# Reviewing nanobody mutations against a Streptomyces Dabb family protein

The target is a Dabb family protein from Streptomyces, or possibly one domain of it.

Target sequence: MIQHIVLLKLRPPYSPDEPPLQELERDTNRLQDAIPAIKEMRFGRNVTQRADAHDYALVALFSDEDALASYLDHPAHREVSARWAAVSDRAVADLYEAQSPHEEE

The site is largely helical, and the binder is a nanobody that reaches it with all three CDR loops.

Starting nanobody: QVQLVESGGGVVQAGGSLRLSCAASGSGFIIIEMAWYRQAPGNVRRLVAAIVPWLGRPNYEDSVRGRFTISRDNAENTVSLQMNSLKPEDTAIYYCNVEVFDLSTDEVHESWGQGTQVTVSS

Backbone model:
Amino acid sequence: MIQHIVLLKLRPPYSPDEPPLQELERDTNRLQDAIPAIKEMRFGRNVTQRADAHDYALVALFSDEDALASYLDHPAHREVSARWAAVSDRAVADLYEAQSPHEEE
Amino acid sequence: QVQLVESGGGVVQAGGSLRLSCAASGSGFIIIEMAWYRQAPGNVRRLVAAIVPWLGRPNYEDSVRGRFTISRDNAENTVSLQMNSLKPEDTAIYYCNVEVFDLSTDEVHESWGQGTQVTVSS
Repeated sequence: MIQHIVLLKLRPPYSPDEPPLQELERDTNRLQDAIPAIKEMRFGRNVTQRADAHDYALVALFSDEDALASYLDHPAHREVSARWAAVSDRAVADLYEAQSPHEEE
Repeated sequence: QVQLVESGGGVVQAGGSLRLSCAASGSGFIIIEMAWYRQAPGNVRRLVAAIVPWLGRPNYEDSVRGRFTISRDNAENTVSLQMNSLKPEDTAIYYCNVEVFDLSTDEVHESWGQGTQVTVSS
């Protein structure tokens, strides 16, 4: 299993409360409906105000590296990523995850 | 690759108007930002106005706010700069700038036009 982690930081002057950014948030959340390779996904706004905090986090789970690559190359993901690239800086980490003992198959 | 074609520069009297246009063409990318920059003699190139297509709200340099209007034709990948109430201080070479999301590399790249001269005489 691979856990895919993305942090997004809005560049000035963009704000999470602008309607076009709220639409982008909704479209980002809908990726799990459009992309079969996603096993689990959570996307949300940061809730703390720290100097080193980002504005959003995405955490998604994939079965293997091929599933992750299929997600990254998917047209829906590319479109959403292009919109984020216009307004934000991102950081990415990918972690190997062992299967949970309570795994829901 | 992105190809840019600029037009609309020239010489105008103070208080006059000009409209700059820039058409982007090519394939393998998504346009994520379109902008106009200018460079006066002896100065660095500076942002004048920018638009992110899906946001719809442009950003302007303070000195041009209320006088200049940036707009985009979404169907034609064309950005325009309507310049009203022109001043001698607006004299510069104006450059079209486009940022693209490259679909093959997932990287952001910039492309620049050749520049068009705007001269405002007093």

At the outset, CDR1 rests on the target's Ala82, Ala85 and Ala86. CDR2 covers a mostly nonpolar area including target Tyr14, Pro20, Leu24 and Val87, while CDR3 meets target Arg78 and Ala82 and passes near Asp73.

All structures here are modeled, so every effect on binding is a prediction and none is a measurement. Mutations are always in the binder, and each variant is compared with its parent, the best design up to that point. Numbering is sequential along each chain and follows no antibody scheme.

## Leucine 55 to asparagine

Leu55, in CDR2, lies against the target's Tyr14 and Pro20. With asparagine there, the nanobody is far less likely to bind, by the model, and has no reliable pose. A polar amide is probably a poor partner for those two rings.

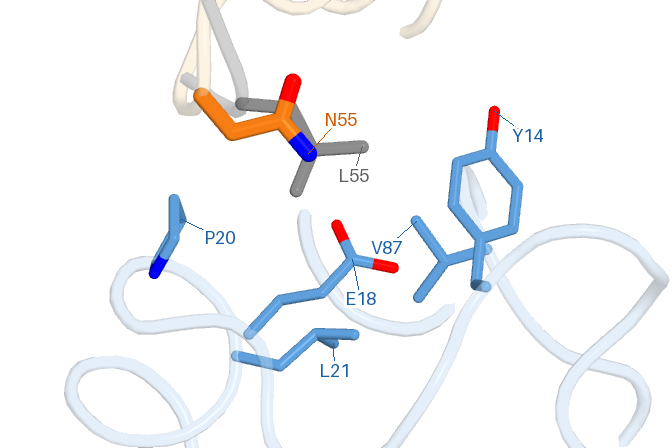
Leucine 55 to asparagine, overlaid on the parent's pose near target Tyr14 and Pro20, with the old side chain gray, the new one orange and target residues blue. Only one of the repeated predictions is pictured each time, with dashes for its possible hydrogen bonds; the description keeps to bonds found in a majority of the models.

## Aspartate 106 to glycine

Asp106, in CDR3, places a negative charge near the target's Asp73. Glycine is neither favored nor disfavored by the calculation, and the parent stays. Gly106 only grazes target Arg90, so relieving the repulsion appears insufficient by itself.

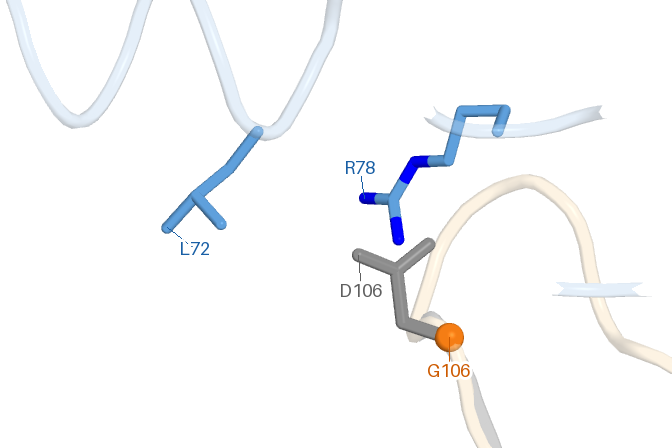
Aspartate 106 to glycine, with target Leu72 and Arg78.

## Isoleucine 32 to leucine, phenylalanine 101 to tyrosine, aspartate 106 to tyrosine

Ile32, in CDR1, covers target Ala82, Ala85 and Ala86. In CDR3, Phe101 also touches Ala82, and Asp106 neighbors target Asp73. The calculation disfavors this combination and finds no dependable pose. The fit over the alanines may be disturbed, but no single mutation can be blamed.

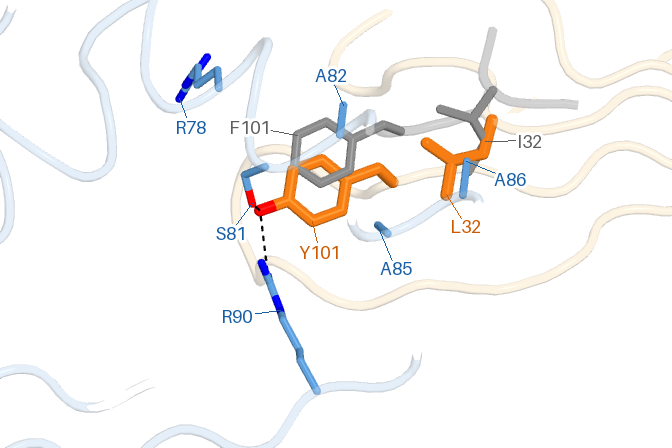
Phenylalanine 101 to tyrosine and isoleucine 32 to leucine, with target Ala82, Ala85 and Ala86.

## Aspartate 106 to glutamine

The parent still holds Asp106 close to the like charge of target Asp73. The glutamine variant is more likely to bind, by the model, and becomes the parent. Gln106 hydrogen bonds to the backbone of target Leu72, and its own backbone bonds to target Arg90. Since glycine also removes the charge without benefit, these new bonds probably explain the gain.

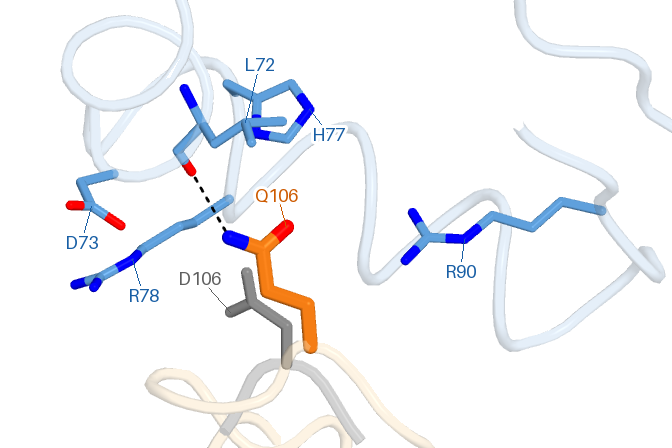
Aspartate 106 to glutamine, with target Leu72, Asp73 and Arg90.

## Isoleucine 32 to serine, tryptophan 54 to methionine, leucine 103 to tryptophan

Ile32 sits on the target's alanines, and Trp54, in CDR2, spans target Pro20, Leu21, Leu24, Arg83, Ala86 and Val87. Leu103, in CDR3, rests on target Arg78 and hydrogen bonds to it through the backbone. Together the mutations are strongly disfavored by the calculation, which yields no trustworthy pose. Lost nonpolar surface at 32 and 54 is a plausible cause, though added bulk at 103 could contribute.

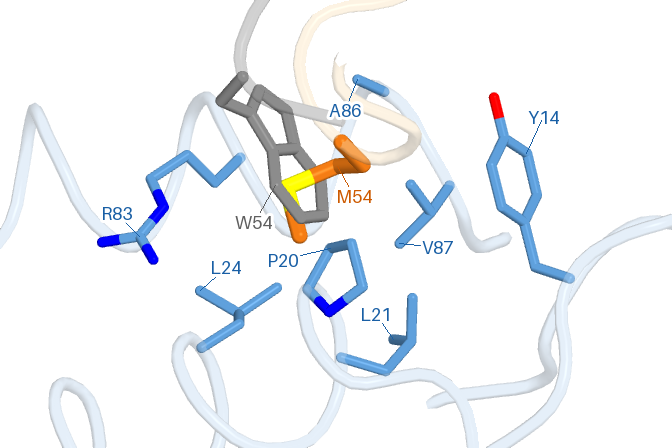
Tryptophan 54 to methionine, with target Pro20, Leu24, Arg83 and Val87.

## Leucine 103 to arginine

Leu103 meets target Arg78 with both side chain and backbone. By the model, arginine makes the design far less likely to bind. No convincing pose emerges, perhaps because the mutation brings two positive charges together.

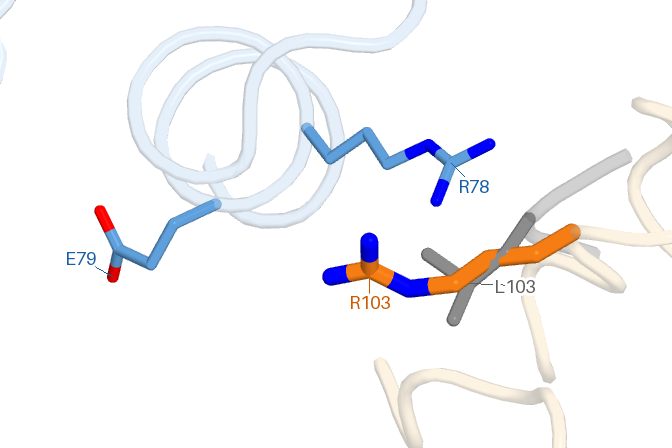
Leucine 103 to arginine, overlaid on the parent's pose beside target Arg78 and Glu79.

## Leucine 55 to proline

Leu55 supplies the contact with target Tyr14 and Pro20. The calculation strongly disfavors proline and cannot place the nanobody with confidence. Although nonpolar, proline has little reach and constrains the backbone, which may distort the loop beside the binder's Trp54.

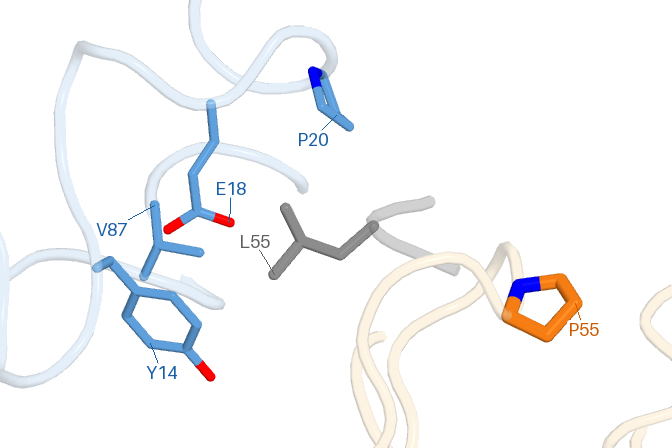
Leucine 55 to proline, overlaid on the parent's pose near target Tyr14 and Pro20.

## Leucine 55 to glutamate

Here glutamate replaces the same leucine against target Tyr14 and Pro20. This variant is much less likely to bind, by the model, and its pose is uncertain. Burying a carboxylate against nonpolar rings is probably costly, and nearby target Glu18 may add repulsion.

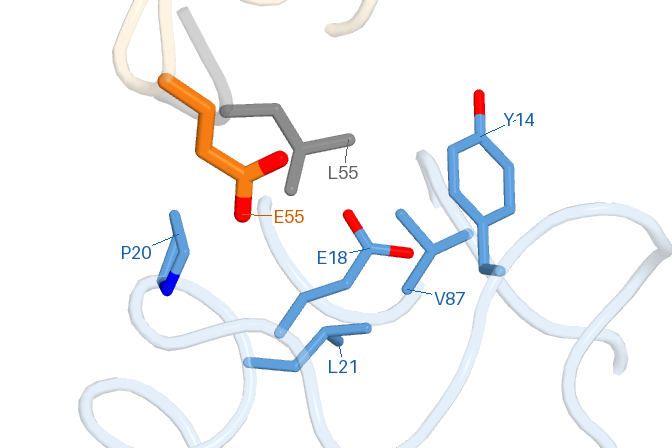
Leucine 55 to glutamate, overlaid on the parent's pose near target Tyr14, Glu18 and Pro20.

## Valine 100 to tyrosine

Val100, in CDR3, has no persistent contact with the target. Tyrosine is disfavored by the calculation, with no reliable pose. The contacts do not explain this, though a large ring might alter the loop's shape.

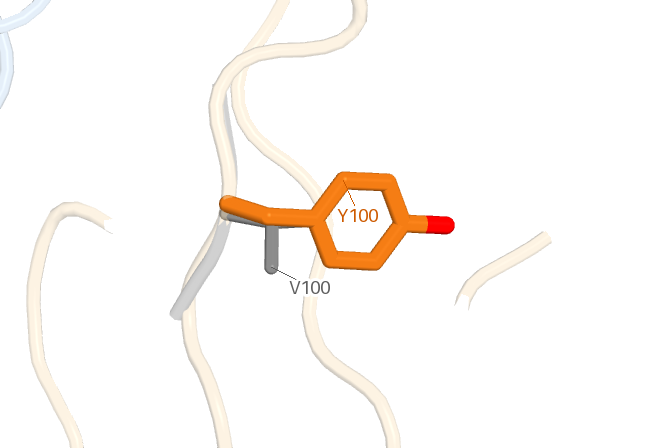
Valine 100 to tyrosine, with no target residue close enough to draw.

## Tryptophan 54 to methionine, phenylalanine 101 to tyrosine, leucine 103 to glutamate

Trp54 covers the area around target Leu24 and Val87, and Leu103 leans on target Arg78. In this parent, Phe101 touches target Ser81, Ala82 and Ala85. The triple variant is far less likely to bind, by the model, and lacks a credible pose. Methionine may not replace the broad indole ring, but it is never tested alone.

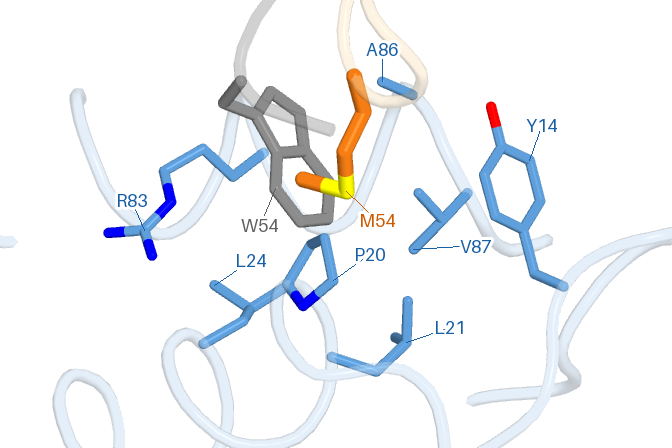
Tryptophan 54 to methionine, with target Pro20, Leu24, Ala86 and Val87.

## Valine 108 to aspartate

Val108, in CDR3, only brushes target Ala85. The calculation strongly disfavors aspartate and settles on no firm pose. So light a contact hardly explains the loss, which may reflect a charge in a nonpolar spot or a change in loop shape.

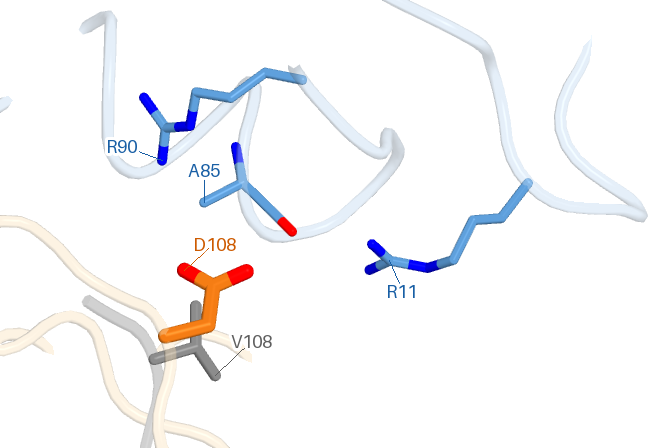
Valine 108 to aspartate, with target Arg11, Ala85 and Arg90.

## Leucine 55 to isoleucine

Leu55, still resting on target Tyr14 and Pro20, is exchanged for its isomer. Isoleucine is favored by the calculation and is carried forward. Ile55 keeps both contacts and adds target Val87. Its different branching seems to improve the fit while preserving the nonpolar reach that asparagine, proline and glutamate lack.

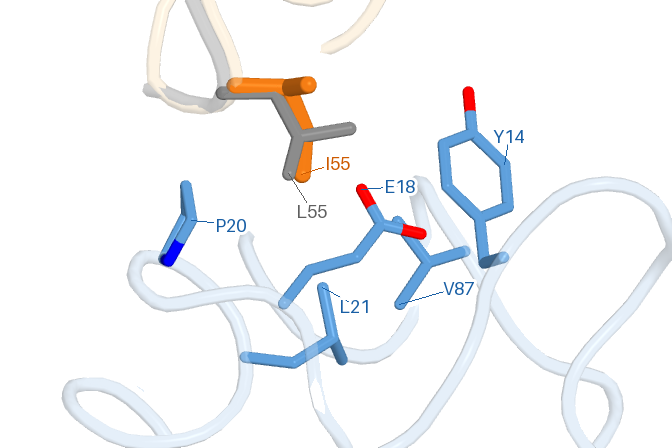
Leucine 55 to isoleucine, with target Tyr14, Pro20 and Val87.

## Isoleucine 30 to proline, isoleucine 55 to threonine, phenylalanine 101 to arginine

Ile30, in CDR1, touches target Ala82. Ile55 meets target Tyr14, Pro20 and Val87, and Phe101 lies on target Ser81 and Ala82. By the model, the resulting nanobody is far less likely to bind, and no dependable pose remains. All three loops lose a sizable hydrophobic side chain, so the cause cannot be narrowed to one.

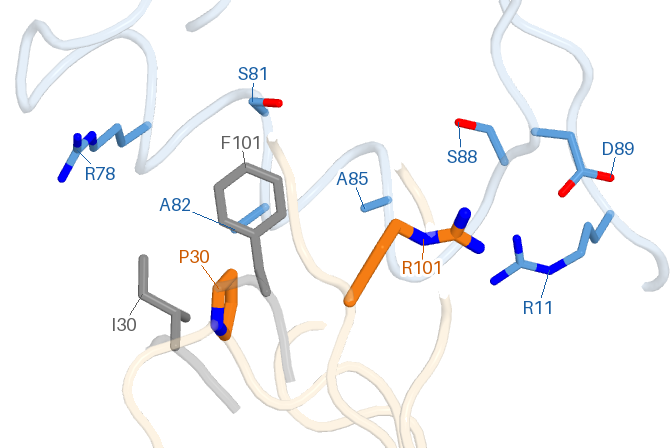
Phenylalanine 101 to arginine and isoleucine 30 to proline, with target Arg78, Ser81 and Ala82.

## Leucine 103 to aspartate

Leu103 lies along target Arg78, with a backbone hydrogen bond to it. The calculation disfavors aspartate. Asp103 stays against Arg78 and forms a salt bridge, but the backbone bond disappears, as do the bonds that the parent's Gln106 makes to target Leu72 and Asp73. The ion pair apparently does not repay those losses and the smaller nonpolar surface.

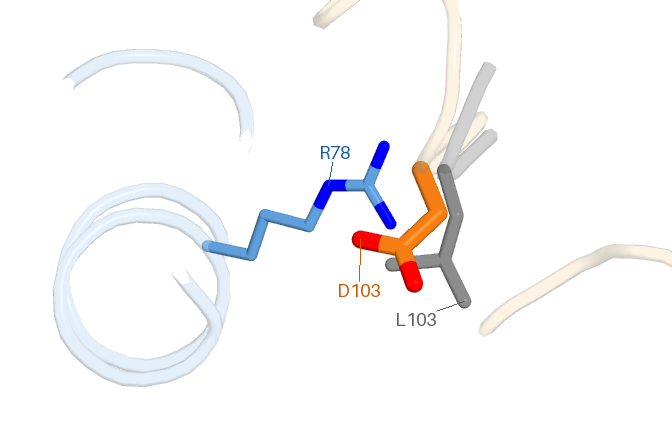
Leucine 103 to aspartate, with target Arg78.

## Histidine 109 to lysine

His109, in CDR3, makes no lasting contact with the target. With lysine, the design is about as likely to bind, by the model, and the parent is retained. Lys109 also stays clear of the target, which probably explains the indifference.

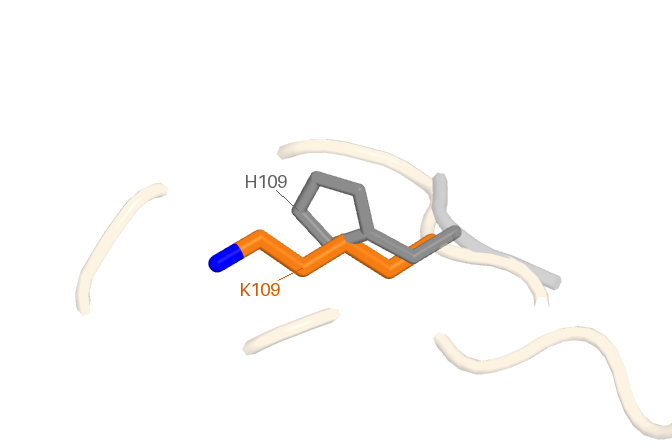
Histidine 109 to lysine, with no target residue close enough to draw.

## Phenylalanine 101 to leucine

Phe101 presses on target Ser81 and Ala82. Leucine is strongly disfavored by the calculation, leaving the pose unresolved. Hydrophobicity alone seems inadequate here, and the flat ring may be needed to cover such small helix residues.

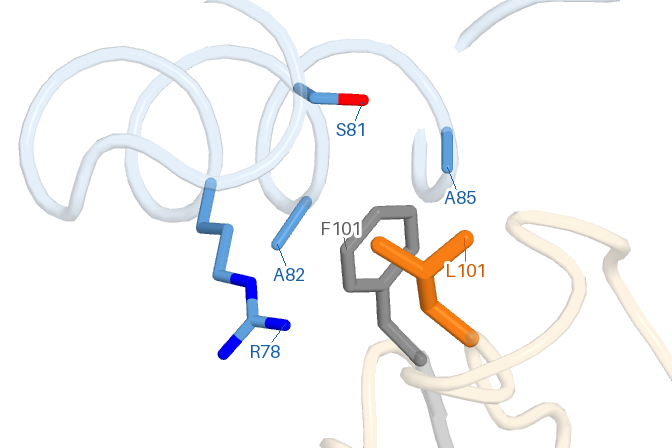
Phenylalanine 101 to leucine, with target Arg78, Ser81, Ala82 and Ala85.

## Proline 53 to valine, leucine 103 to phenylalanine, glutamate 107 to leucine

Neither Pro53 in CDR2 nor Glu107 in CDR3 consistently touches the target, while Leu103 contacts target Arg78. This variant is far more likely to bind, by the model, and takes over as parent.

Phe103 rests on Arg78 without the backbone bond, Leu107 skims target Arg90, and Val53 makes no regular contact. The binder's Trp54 gains a hydrogen bond to the backbone of target Arg83 but leaves Ala86. Ile55 loses target Val87, and Gln106 loses its bond to target Asp73. An aromatic ring against arginine could help, as could a less constrained CDR2, but the mutations' separate contributions are unknown.

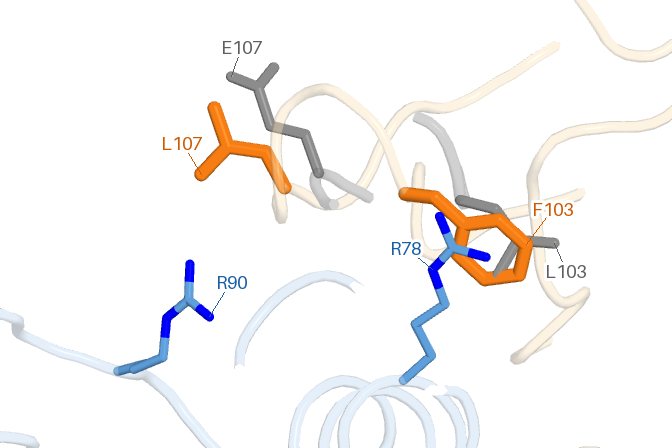
Leucine 103 to phenylalanine and glutamate 107 to leucine, with target Arg78 and Arg90.

## Phenylalanine 103 to asparagine

Phe103 lies against target Arg78. Asparagine leaves the nanobody less likely to bind, by the model. Asn103 touches Arg78 and restores the backbone bond, while the binder's Phe101 picks up Arg78 and Ile55 regains target Pro20. The ring's broad surface therefore seems worth more than these added contacts.

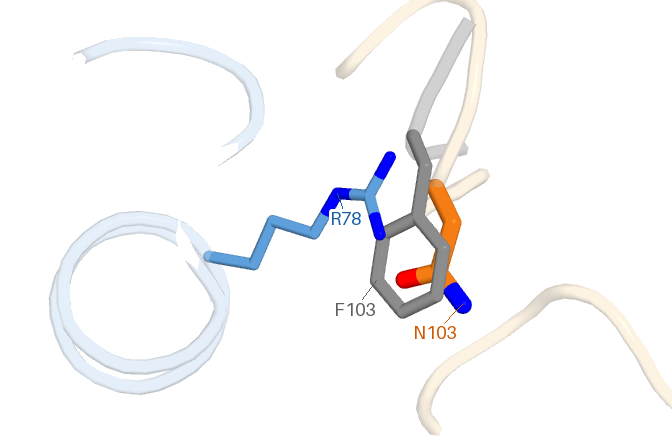
Phenylalanine 103 to asparagine, with target Arg78.

## Arginine 57 to isoleucine, phenylalanine 101 to leucine, leucine 107 to proline

Arg57, in CDR2, forms a salt bridge with target Glu18. Phe101 covers target Ser81 and Ala82, and Leu107 lightly touches target Arg90. The calculation strongly disfavors the combination.

The pose shifts, putting Ile57 on target Tyr14 and Glu18, Leu101 on target Arg78 and Glu79, and Pro107 just within reach of Arg78. The binder's Val52 gains target Ala86 and Val87, and Trp54 gains target Leu21. However, Ile30 leaves target Ala82, and Ile32 leaves target Ala85 and Ala86. Leu101 is a likely contributor, given its effect alone in an earlier parent, and the lost salt bridge may add to the cost.

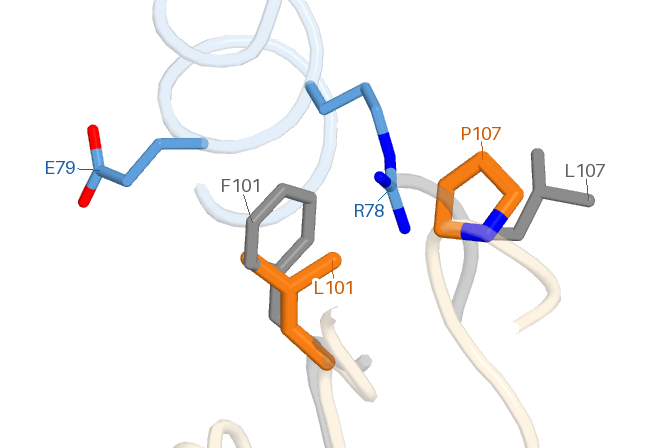
Phenylalanine 101 to leucine and leucine 107 to proline, with the parent overlaid on the new pose beside target Arg78 and Glu79.

## The resulting design and what the target wants

The best design carries proline 53 to valine, leucine 55 to isoleucine, leucine 103 to phenylalanine, aspartate 106 to glutamine and glutamate 107 to leucine. It has a confidently modeled interface and is far more likely to bind than the starting nanobody, by the model.

Final nanobody: QVQLVESGGGVVQAGGSLRLSCAASGSGFIIIEMAWYRQAPGNVRRLVAAIVVWIGRPNYEDSVRGRFTISRDNAENTVSLQMNSLKPEDTAIYYCNVEVFDFSTQLVHESWGQGTQVTVSS

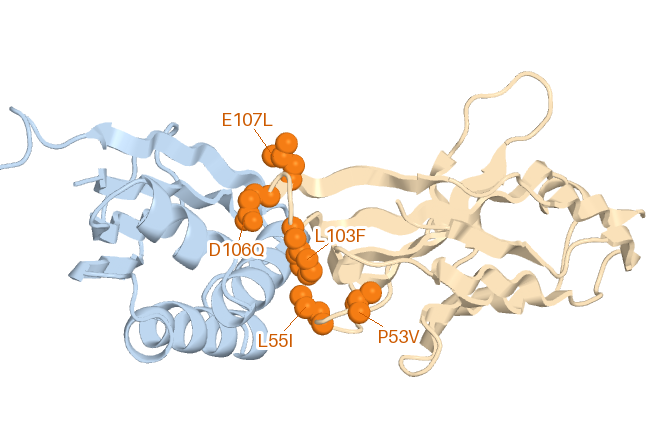
The whole final complex, with the target pale blue, the binder pale orange and side chains that differ from the start as orange spheres.

The predictions favor a mostly hydrophobic binding face with a few polar anchors. The binder's Ile30 and Ile32 cover the target's helical alanines, Trp54 spans target Pro20, Leu24, Arg83 and Val87, and Arg57 pairs with target Glu18. These four are only mutated in combinations, so the case for keeping them rests mainly on their contacts.

Single mutations give firmer guidance. The calculation prefers a branched aliphatic side chain at 55, ideally isoleucine, beside target Tyr14, and phenylalanine at 101 over target Ser81 and Ala82. At 103 it favors a hydrophobic side chain against target Arg78, with phenylalanine in the best design. At 106 it favors glutamine, a neutral hydrogen bond donor that reaches the backbone of target Leu72.

The predictions argue against polar residues or proline at 55, leucine at 101, and charged or small polar residues at 103, even one that forms a salt bridge. They also disfavor tyrosine at 100 and aspartate at 108, so a CDR3 position with little target contact is not necessarily free to change.